Target, the ribonuclease P protein component from Carboxydothermus hydrogenoformans: MNKCRFLSKNEEYRNIYQNGRSIASRYFVVYYLKNEDEKKLPSFGISVSKKIGKAVVRNRLRRRLKEALKRLCFEFLPGYDYVIIPRLSFKNDEFSVILEQLLYIIKLMKRSIDNA

Starting binder, a 123-residue nanobody (VHH): EVQLVESGGRLVRTGGSLRLSCAASGFTFDDYVMGWFRQAPGKEREVVAAILFDGSFTTHASFVKGRFTISRDNAKNTVYLQMNSLKPEDTAVYYCAALYTGIIQSPKDYDYWGQGTQVTVSS

Here is the predicted structure of the unmutated complex.
Amino acid sequence: MNKCRFLSKNEEYRNIYQNGRSIASRYFVVYYLKNEDEKKLPSFGISVSKKIGKAVVRNRLRRRLKEALKRLCFEFLPGYDYVIIPRLSFKNDEFSVILEQLLYIIKLMKRSIDNA
Amino acid sequence: EVQLVESGGRLVRTGGSLRLSCAASGFTFDDYVMGWFRQAPGKEREVVAAILFDGSFTTHASFVKGRFTISRDNAKNTVYLQMNSLKPEDTAVYYCAALYTGIIQSPKDYDYWGQGTQVTVSS
């Protein structure tokens, strides 16, 4: 089982915010930035606003997102680093809804890259 | 019912500073990504900067290079663009826009647009 990496350093997040492109969906905003190795497995960061709820709510959401991203790792384009940001309107939706919305973002991202 | 009203555009000298404001009404401001775009005559409208719902996250076009700062005040339903070190190349009509879903850098995905404010930078 291959493992996608999760970002741990603030510098990694800042780089993606400053240099990446971004897509808004109903429940998430996703930043993405091409790295130098087009075959490297995706790397993910998760950033949850304090306005979404108390720490226990935010940590639960972070864990569910992490599980979803692990499941969808190979659906994301390799050679990119990502930051996933839940919108303020996001609530404790079912796991299947999280997966569906992430897949929608992947589709939009492929369109925005315009690799024709 | 939805309105985005830009203000603050004027003539300034090269190297000058200017602050644009955009007052929003008719929608749930906090739920929208807000963006500033610009359009020079004969050119395509292009993203200048965008800011997410709570203001924690921003993106800026590469040509901005730290000269412009986007901000928002959700209590006043207003988004701002602070423009410093202005160059003649920055001359354009600047538009405020609101996005619910789509590609943040893509003007065609934005739901609501203001009428624009003219910024002119003289040498």
């Amino acid at each position: 089982m291959n493992k996608c990496r999760f970002l741990s350093k603030n510098e990694e997040y800042r780089n993606i915010y400053q240099n990446g492109r971004s897509i808004a969906s109903r429940y998430f905003v996703v930043y993405y930035l091409k790295n130098e190795d087009e075959k490297k497995l995706p790397s993910f960061g998760i950033s949850v606003s304090k306005k979404i709820g108390k720490a226990v709510v935010r940590n639960r959401l972070r864990r569910r997102l992490k599980e979803a991203l692990k499941r969808l790792c190979f659906e994301f384009l390799p050679g990119y680093d990502y930051v996933i940001i839940p919108r303020l309107s996001f609530k404790n939706d079912e796991f299947s809804v999280i997966l569906e919305q992430l897949l929608y973002i992947i589709k939009l991202m492929k369109r925005s890259i315009d690799n024709a | 019912e939805v309105q985005l009203v830009e203000s603050g555009g004027r003539l300034v000298r090269t190297g000058g500073s200017l602050r644009l404001s955009c007052a929003a009404s008719g929608f749930t401001f906090d739920d929208y990504v807000m963006g500033w775009f610009r359009q020079a005559p004969g050119k395509e409208r292009e993203v200048v900067a965008a800011i997410l719902f709570d203001g924690s996250f921003t993106t800026h076009a590469s040509f901005v290079k730290g000269r412009f700062t986007i901000s928002r005040d959700n209590a006043k339903n207003t988004v701002y663009l602070q423009m410093n070190s202005l160059k003649p190349e920055d001359t354009a009509v600047y538009y405020c826009a609101a996005l619910y879903t789509g590609i943040i850098q893509s003007p065609k995905d934005y739901d609501y647009w203001g009428q624009g404010t003219q910024v002119t930078v003289s040498s």

The site covers the target's strand residues R21 to A24, V29, Y31, S47 and I85, bordered by helix residue Y17 and a loop carrying R87 to S89. The binder's CDR3 runs alongside a strand, with G102 and I104 forming backbone hydrogen bonds to target A24 and S22. In CDR2, binder L52 and F53 lie against target V29, and binder F57 against target Y17, Y31, S47 and I85. The backbones of binder D31 and Y100 hydrogen-bond to target R87.

Numbering is sequential along each chain and follows no antibody scheme. Every structure and every effect on binding described here is computed, not measured.

Trial 1. The Y100D/G102F variant shows far poorer predicted binding than the starting design. Before the change, binder Y100 rests against target R87 and binder G102 pairs its backbone with target A24. Afterward, the binder cannot be placed reliably. Aspartate might complement an arginine, but it gives up the aromatic surface, and phenylalanine adds bulk where the backbones meet. Either mutation could be responsible, and both are dropped.

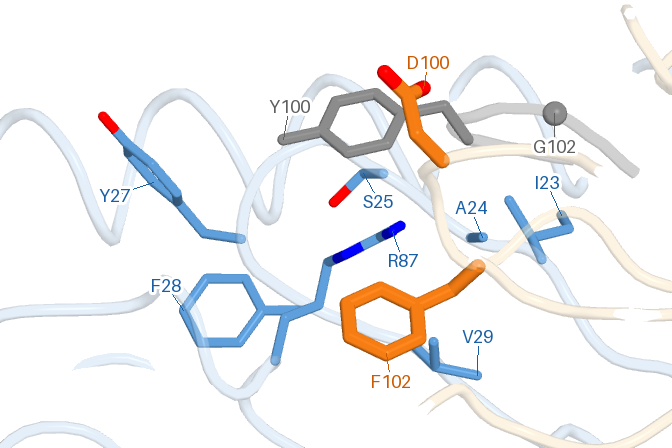
Y100D/G102F laid onto the earlier design's pose near target A24, S25 and R87, with old side chains in gray, new ones in orange and target residues in blue. Dashes in these pictures mark polar contacts in a single prediction; the description keeps to bonds found in a majority of the models.

Trial 2. With G102R in place, the binder is predicted to fall far short of the starting design. The hydrogen-bonded fit against target A24 gives way to an uncertain binding mode, so changing this glycine is enough to disrupt the model. Close backbone pairing probably leaves little room for a side chain, or requires a conformation that glycine adopts most easily. G102 stays.

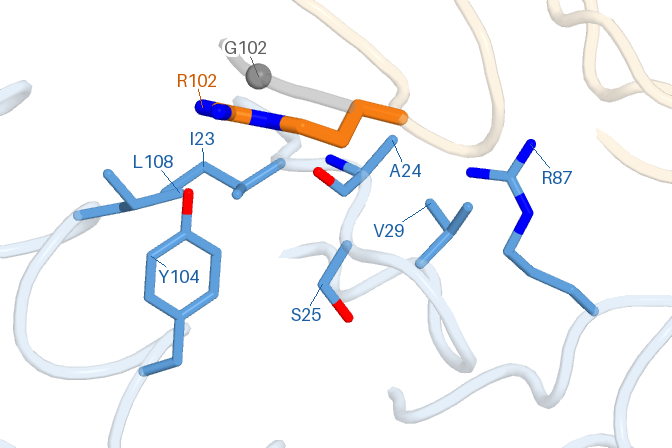
G102R overlaid on the earlier design's pose, near target I23, A24, S25 and Y104.

Trial 3. Y32Q/F53W on the binder: predicted binding is up on the starting design. Binder W53 lies against target V29, R87 and L88, as the phenylalanine did, and its larger ring plausibly covers more of their nonpolar surface. Binder position 32 only grazes target R87 before and after, but neighboring binder D31 gains a salt bridge to that arginine. The gain cannot be assigned to either mutation alone. Both are carried forward in the best design so far.

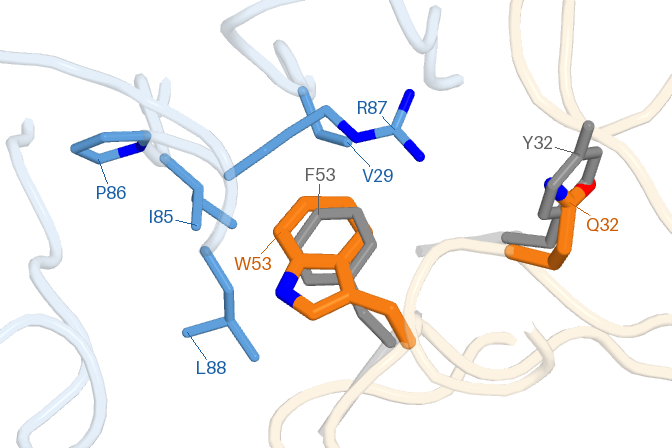
Y32Q/F53W beside target V29, I85, R87 and L88.

Trial 4. The L52W/W53V variant shows much poorer modelled binding than the best design so far. Binder L52 and W53 share target V29 beforehand, with W53 also reaching target R87 and L88. The variant has no dependable placement. Shifting the large ring to position 52 may crowd that spot while valine leaves the adjacent patch uncovered, though the effects are not separated. Neither mutation is kept.

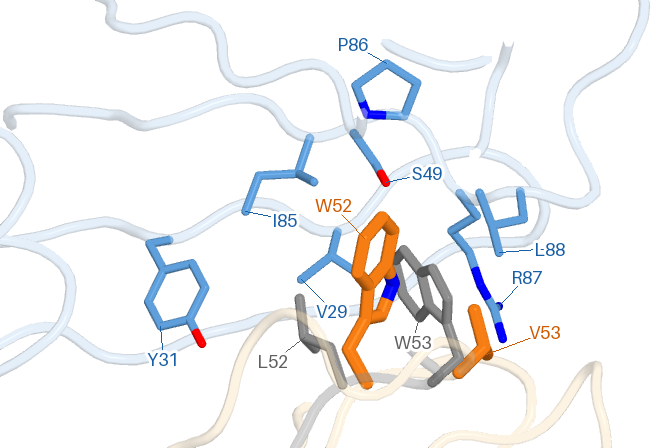
L52W/W53V with target V29, Y31, I85 and L88.

Trial 5. With G102V in place, the binder underperforms the best design so far by a wide computed margin. The model no longer settles on a pose in which to assess the backbone bond to target A24. Valine is uncharged and much shorter than arginine, yet fares similarly, which suggests a problem of space or backbone shape more than charge. Glycine is retained.

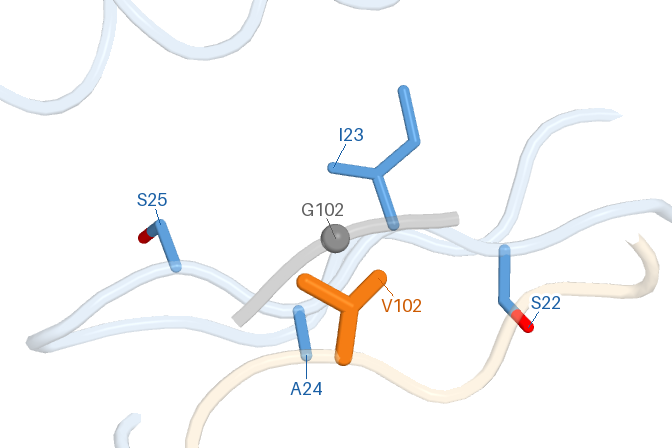
G102V superimposed on the earlier design's pose, alongside target S22 to S25.

Trial 6. G55P/Q105D on the binder: predicted binding rises above the best design so far. Binder Q105 leans on target R21 and hydrogen-bonds to target S22, and D105 exchanges these contacts for a salt bridge with R21. Binder position 55 makes no lasting target contact as either residue, although proline could stiffen CDR2. Elsewhere, binder D31 gains a hydrogen bond to target S89 and binder I104 meets target I23, while binder Y100 loses its packing against target R87. Charge pairing and loop rigidity are both possible explanations, and both mutations go forward.

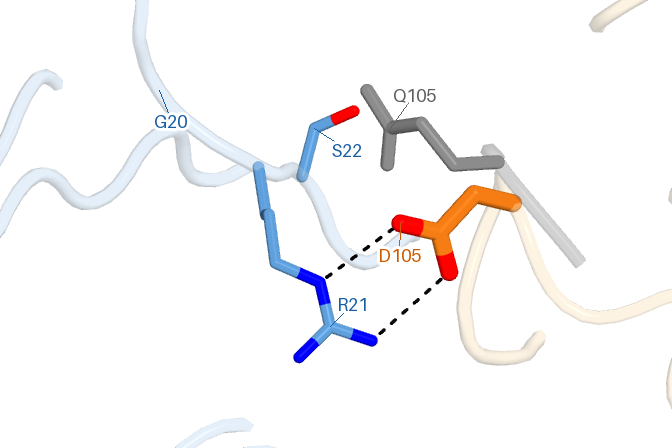
Q105D next to target G20, R21 and S22.

Trial 7. The L52W/G102F variant shows far weaker predicted binding than the best design so far. Going in, binder L52 sits against target V29 and Y31, and binder G102 bonds to target A24. The variant's placement is too uncertain to give contacts. Losing the glycine could account for the whole drop, so this says little about tryptophan at position 52. The pair is discarded.

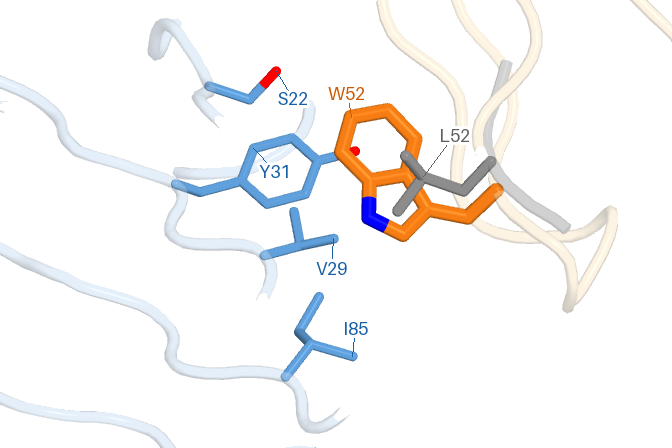
L52W among target S22, V29, Y31 and I85.

Trial 8. With T58A in place, the binder is predicted to outperform the best design so far. Binder T58 only brushes target Y17 and Y31, and A58 is similarly peripheral, near target Y17 and Q18. The new interaction is next door, where binder T59 hydrogen-bonds to the backbone of target Y17. The benefit therefore looks indirect: a smaller side chain may let this stretch of CDR2 settle against the helix. T58A is carried forward.

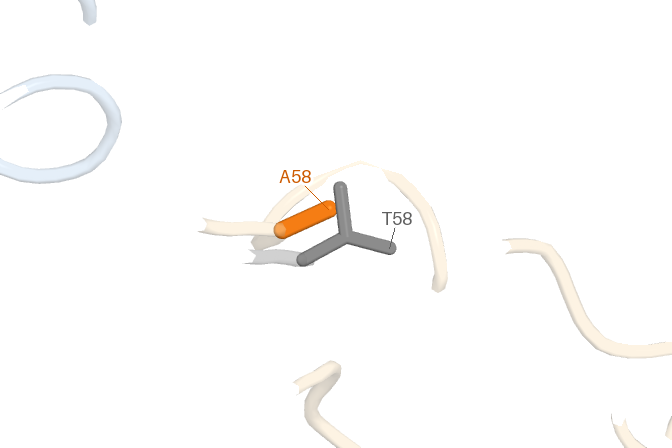
T58A on the binder, with no target residue close enough to be drawn.

Trial 9. W53L/I104S on the binder: computed binding is sharply down on the best design so far. Binder W53 covers target V29, I85, R87 and L88 beforehand, and binder I104 lies over target S22 and A24. Both replacements remove nonpolar surface, and no trustworthy pose remains. Thinner packing in CDR2 and CDR3 is a likely cause, with each mutation's share unknown. Both are dropped.

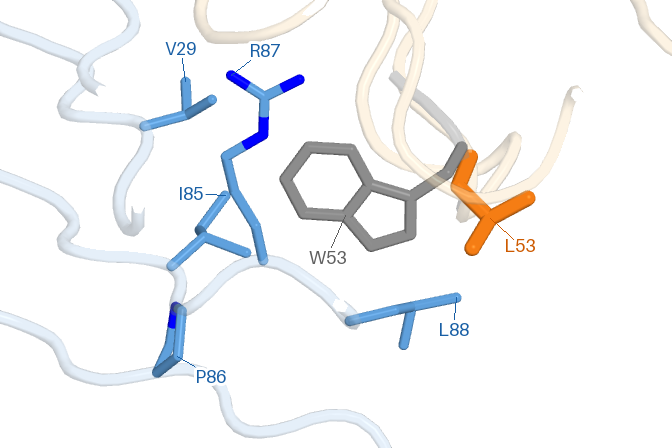
W53L laid onto the earlier design's pose, facing target V29, I85, R87 and L88.

Trial 10. The I104Q variant shows poorer predicted binding than the best design so far. Binder Q104 keeps the backbone pairing and packing with target S22 and even adds a hydrogen bond to it, but loses the isoleucine's contact with target A24. A polar bond that competes with water apparently does not repay the loss of nonpolar cover over that alanine. I104 stays.

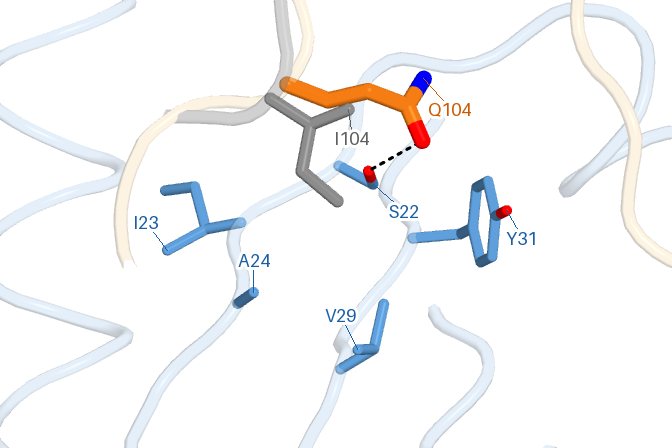
I104Q beside target S22, I23, A24 and V29.

Trial 11. With L52Y in place, the modelled binder underperforms the best design so far. The tyrosine keeps the leucine's contact with target V29, leaves target Y31, reaches target I85 and R87, and hydrogen-bonds to the backbone of target L88. Binder F57 also gains a backbone hydrogen bond to target Y31. However, binder W53 loses target V29, I85 and R87 and meets target K51 instead. The larger residue seems to displace the tryptophan from a patch that it fills better. L52 is retained.

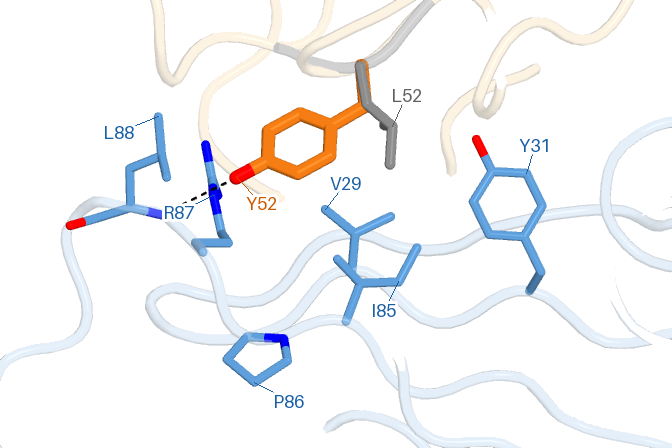
L52Y with target V29, Y31, I85, R87 and L88.

Trial 12. D30S on the binder: predicted binding is about level with the best design so far. Aspartate and serine alike only skim target L88. This charge at the rim of the interface appears to contribute little, and the mutation is not adopted.

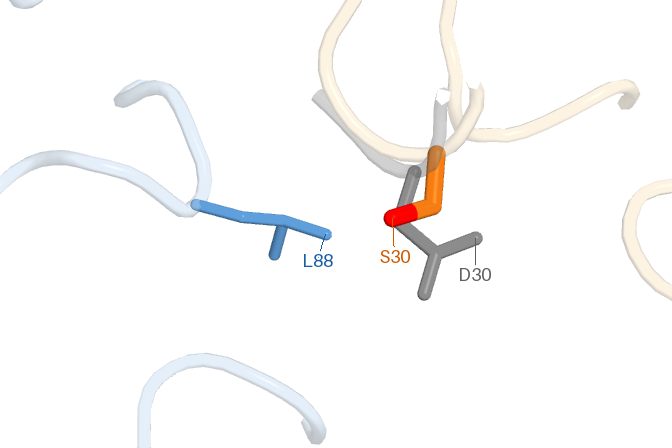
D30S near target L88.

Trial 13. The Y100F variant shows essentially unchanged predicted binding relative to the best design so far. Both residues hydrogen-bond to target R87 through the binder's backbone, which fits the tyrosine hydroxyl being dispensable. The swap does not test whether the ring itself matters. Y100 stays.

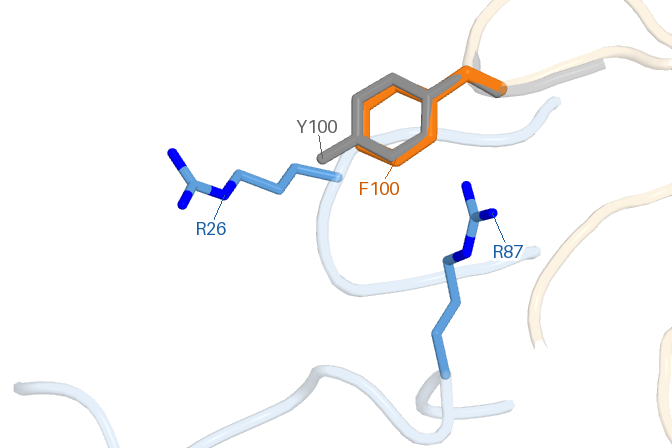
Y100F next to target R26 and R87.

Trial 14. With G102S/I104W in place, the binder is computed to trail the best design so far by a large margin. The original residues pair their backbones with target A24 and S22, whereas the variant finds no convincing pose. Even serine may be too much at position 102, but tryptophan could also overfill the space that binder I104 occupies, so the cause remains open. Neither is kept.

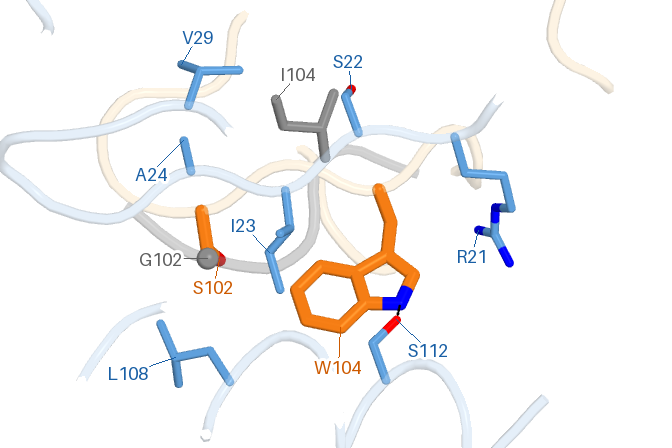
G102S/I104W along target R21 to A24, with target L108 and S112 also drawn.

Trial 15. T101S/D105T on the binder: predicted binding is far below the best design so far. Binder S101 still rests on target S25, as the threonine did, and adds a hydrogen bond to the backbone of target A24. Binder T105 loses the salt bridge to target R21 and makes no stable contact in its place. The lost charge pair is the more evident explanation, although a cost from T101S cannot be excluded. Both are dropped.

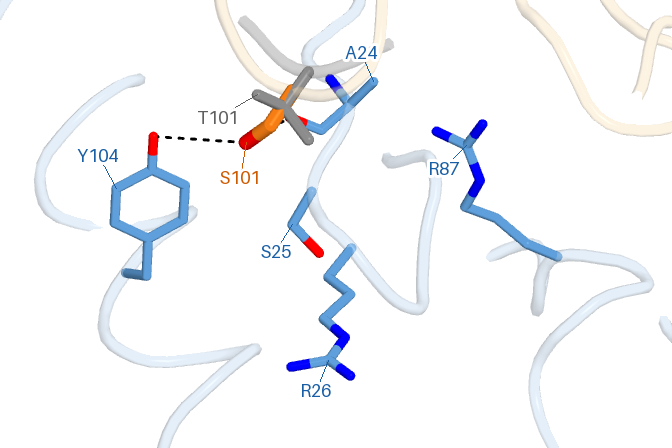
T101S beside target A24, S25 and R26.

Trial 16. The D31M/D105Y variant shows poorer computed binding than the best design so far. Binder M31 keeps the backbone bond to target R87 and touches target S89, but gives up the aspartate's salt bridge to R87, its hydrogen bonds to target L88 and S89, and its packing on L88. Binder Y105 replaces the salt bridge to target R21 with packing and a hydrogen bond, and also bonds to target S112.

Elsewhere, binder Y100 regains packing on target R87, while binder W53 loses target I85 and binder I103 loses target S112. Neutral contacts seem an incomplete substitute for acids facing these arginines, though neither mutation is tested alone. Both aspartates stay.

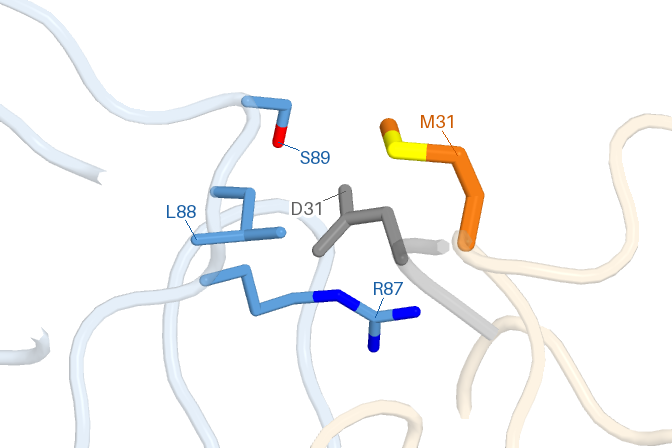
D31M facing target R87, L88 and S89.

Trial 17. With S56K in place, the binder is predicted to roughly match the best design so far. Binder S56 makes only glancing contact with target Y17, and the longer lysine merely brushes target Y17 and S47. The position appears exposed enough to accept a charge without benefiting from it. S56K is not adopted.

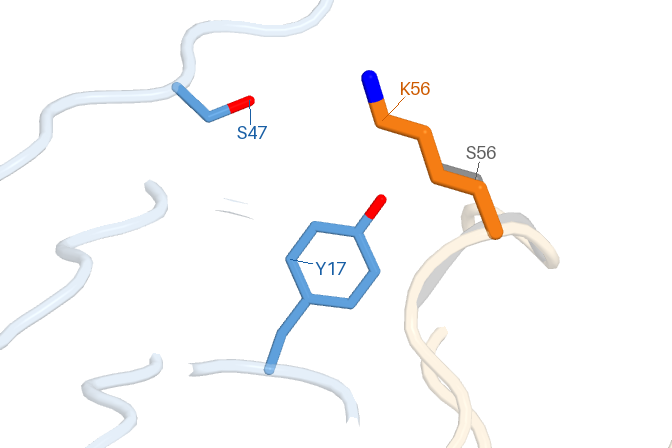
S56K near target Y17 and S47.

The best design overall is the one from trial 8, carrying Y32Q/F53W/G55P/T58A/Q105D. Its predicted binding is far better than that of the starting design, and its interface is modelled with confidence.

Final sequence: EVQLVESGGRLVRTGGSLRLSCAASGFTFDDQVMGWFRQAPGKEREVVAAILWDPSFATHASFVKGRFTISRDNAKNTVYLQMNSLKPEDTAVYYCAALYTGIIDSPKDYDYWGQGTQVTVSS

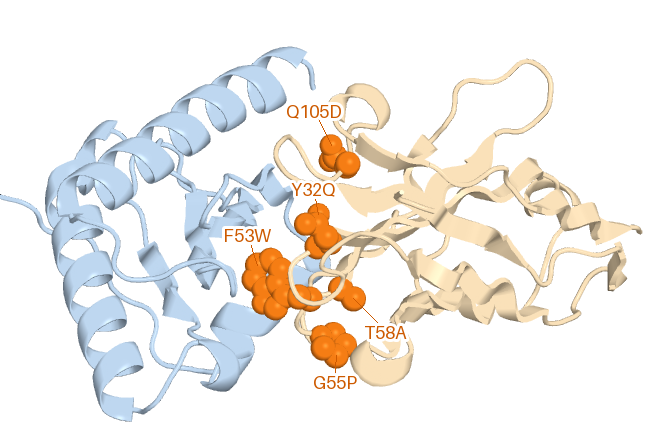
The whole final complex, with the target in pale blue, the binder in pale orange and the side chains that differ from the start as orange spheres.

Against this target, the predictions favor a CDR3 that pairs its backbone with target S22 and A24. That calls for glycine at binder position 102 and a nonpolar side chain such as isoleucine at 104, with binder T101 and I103 packing alongside. On the patch around target V29 and I85, they favor a modest aliphatic residue at binder position 52 beside a large aromatic at 53, while binder F57 covers target Y17 and Y31. A small residue at binder position 58 is preferred, apparently because it lets binder T59 reach the target backbone.

The predictions also favor aspartates at binder positions 31 and 105, opposite target R87 and R21, although that evidence comes from paired mutations. Binder Q32 and P55 accompany improvements without a demonstrated role of their own, and positions 30, 56 and 100 tolerate the single swaps tried. The changes to avoid on the binder are replacing G102, enlarging L52 at the expense of W53, making position 104 polar and, less certainly, shrinking W53 or neutralizing the acids that face the arginines. An added hydrogen bond does not improve predicted binding here when it costs established nonpolar packing.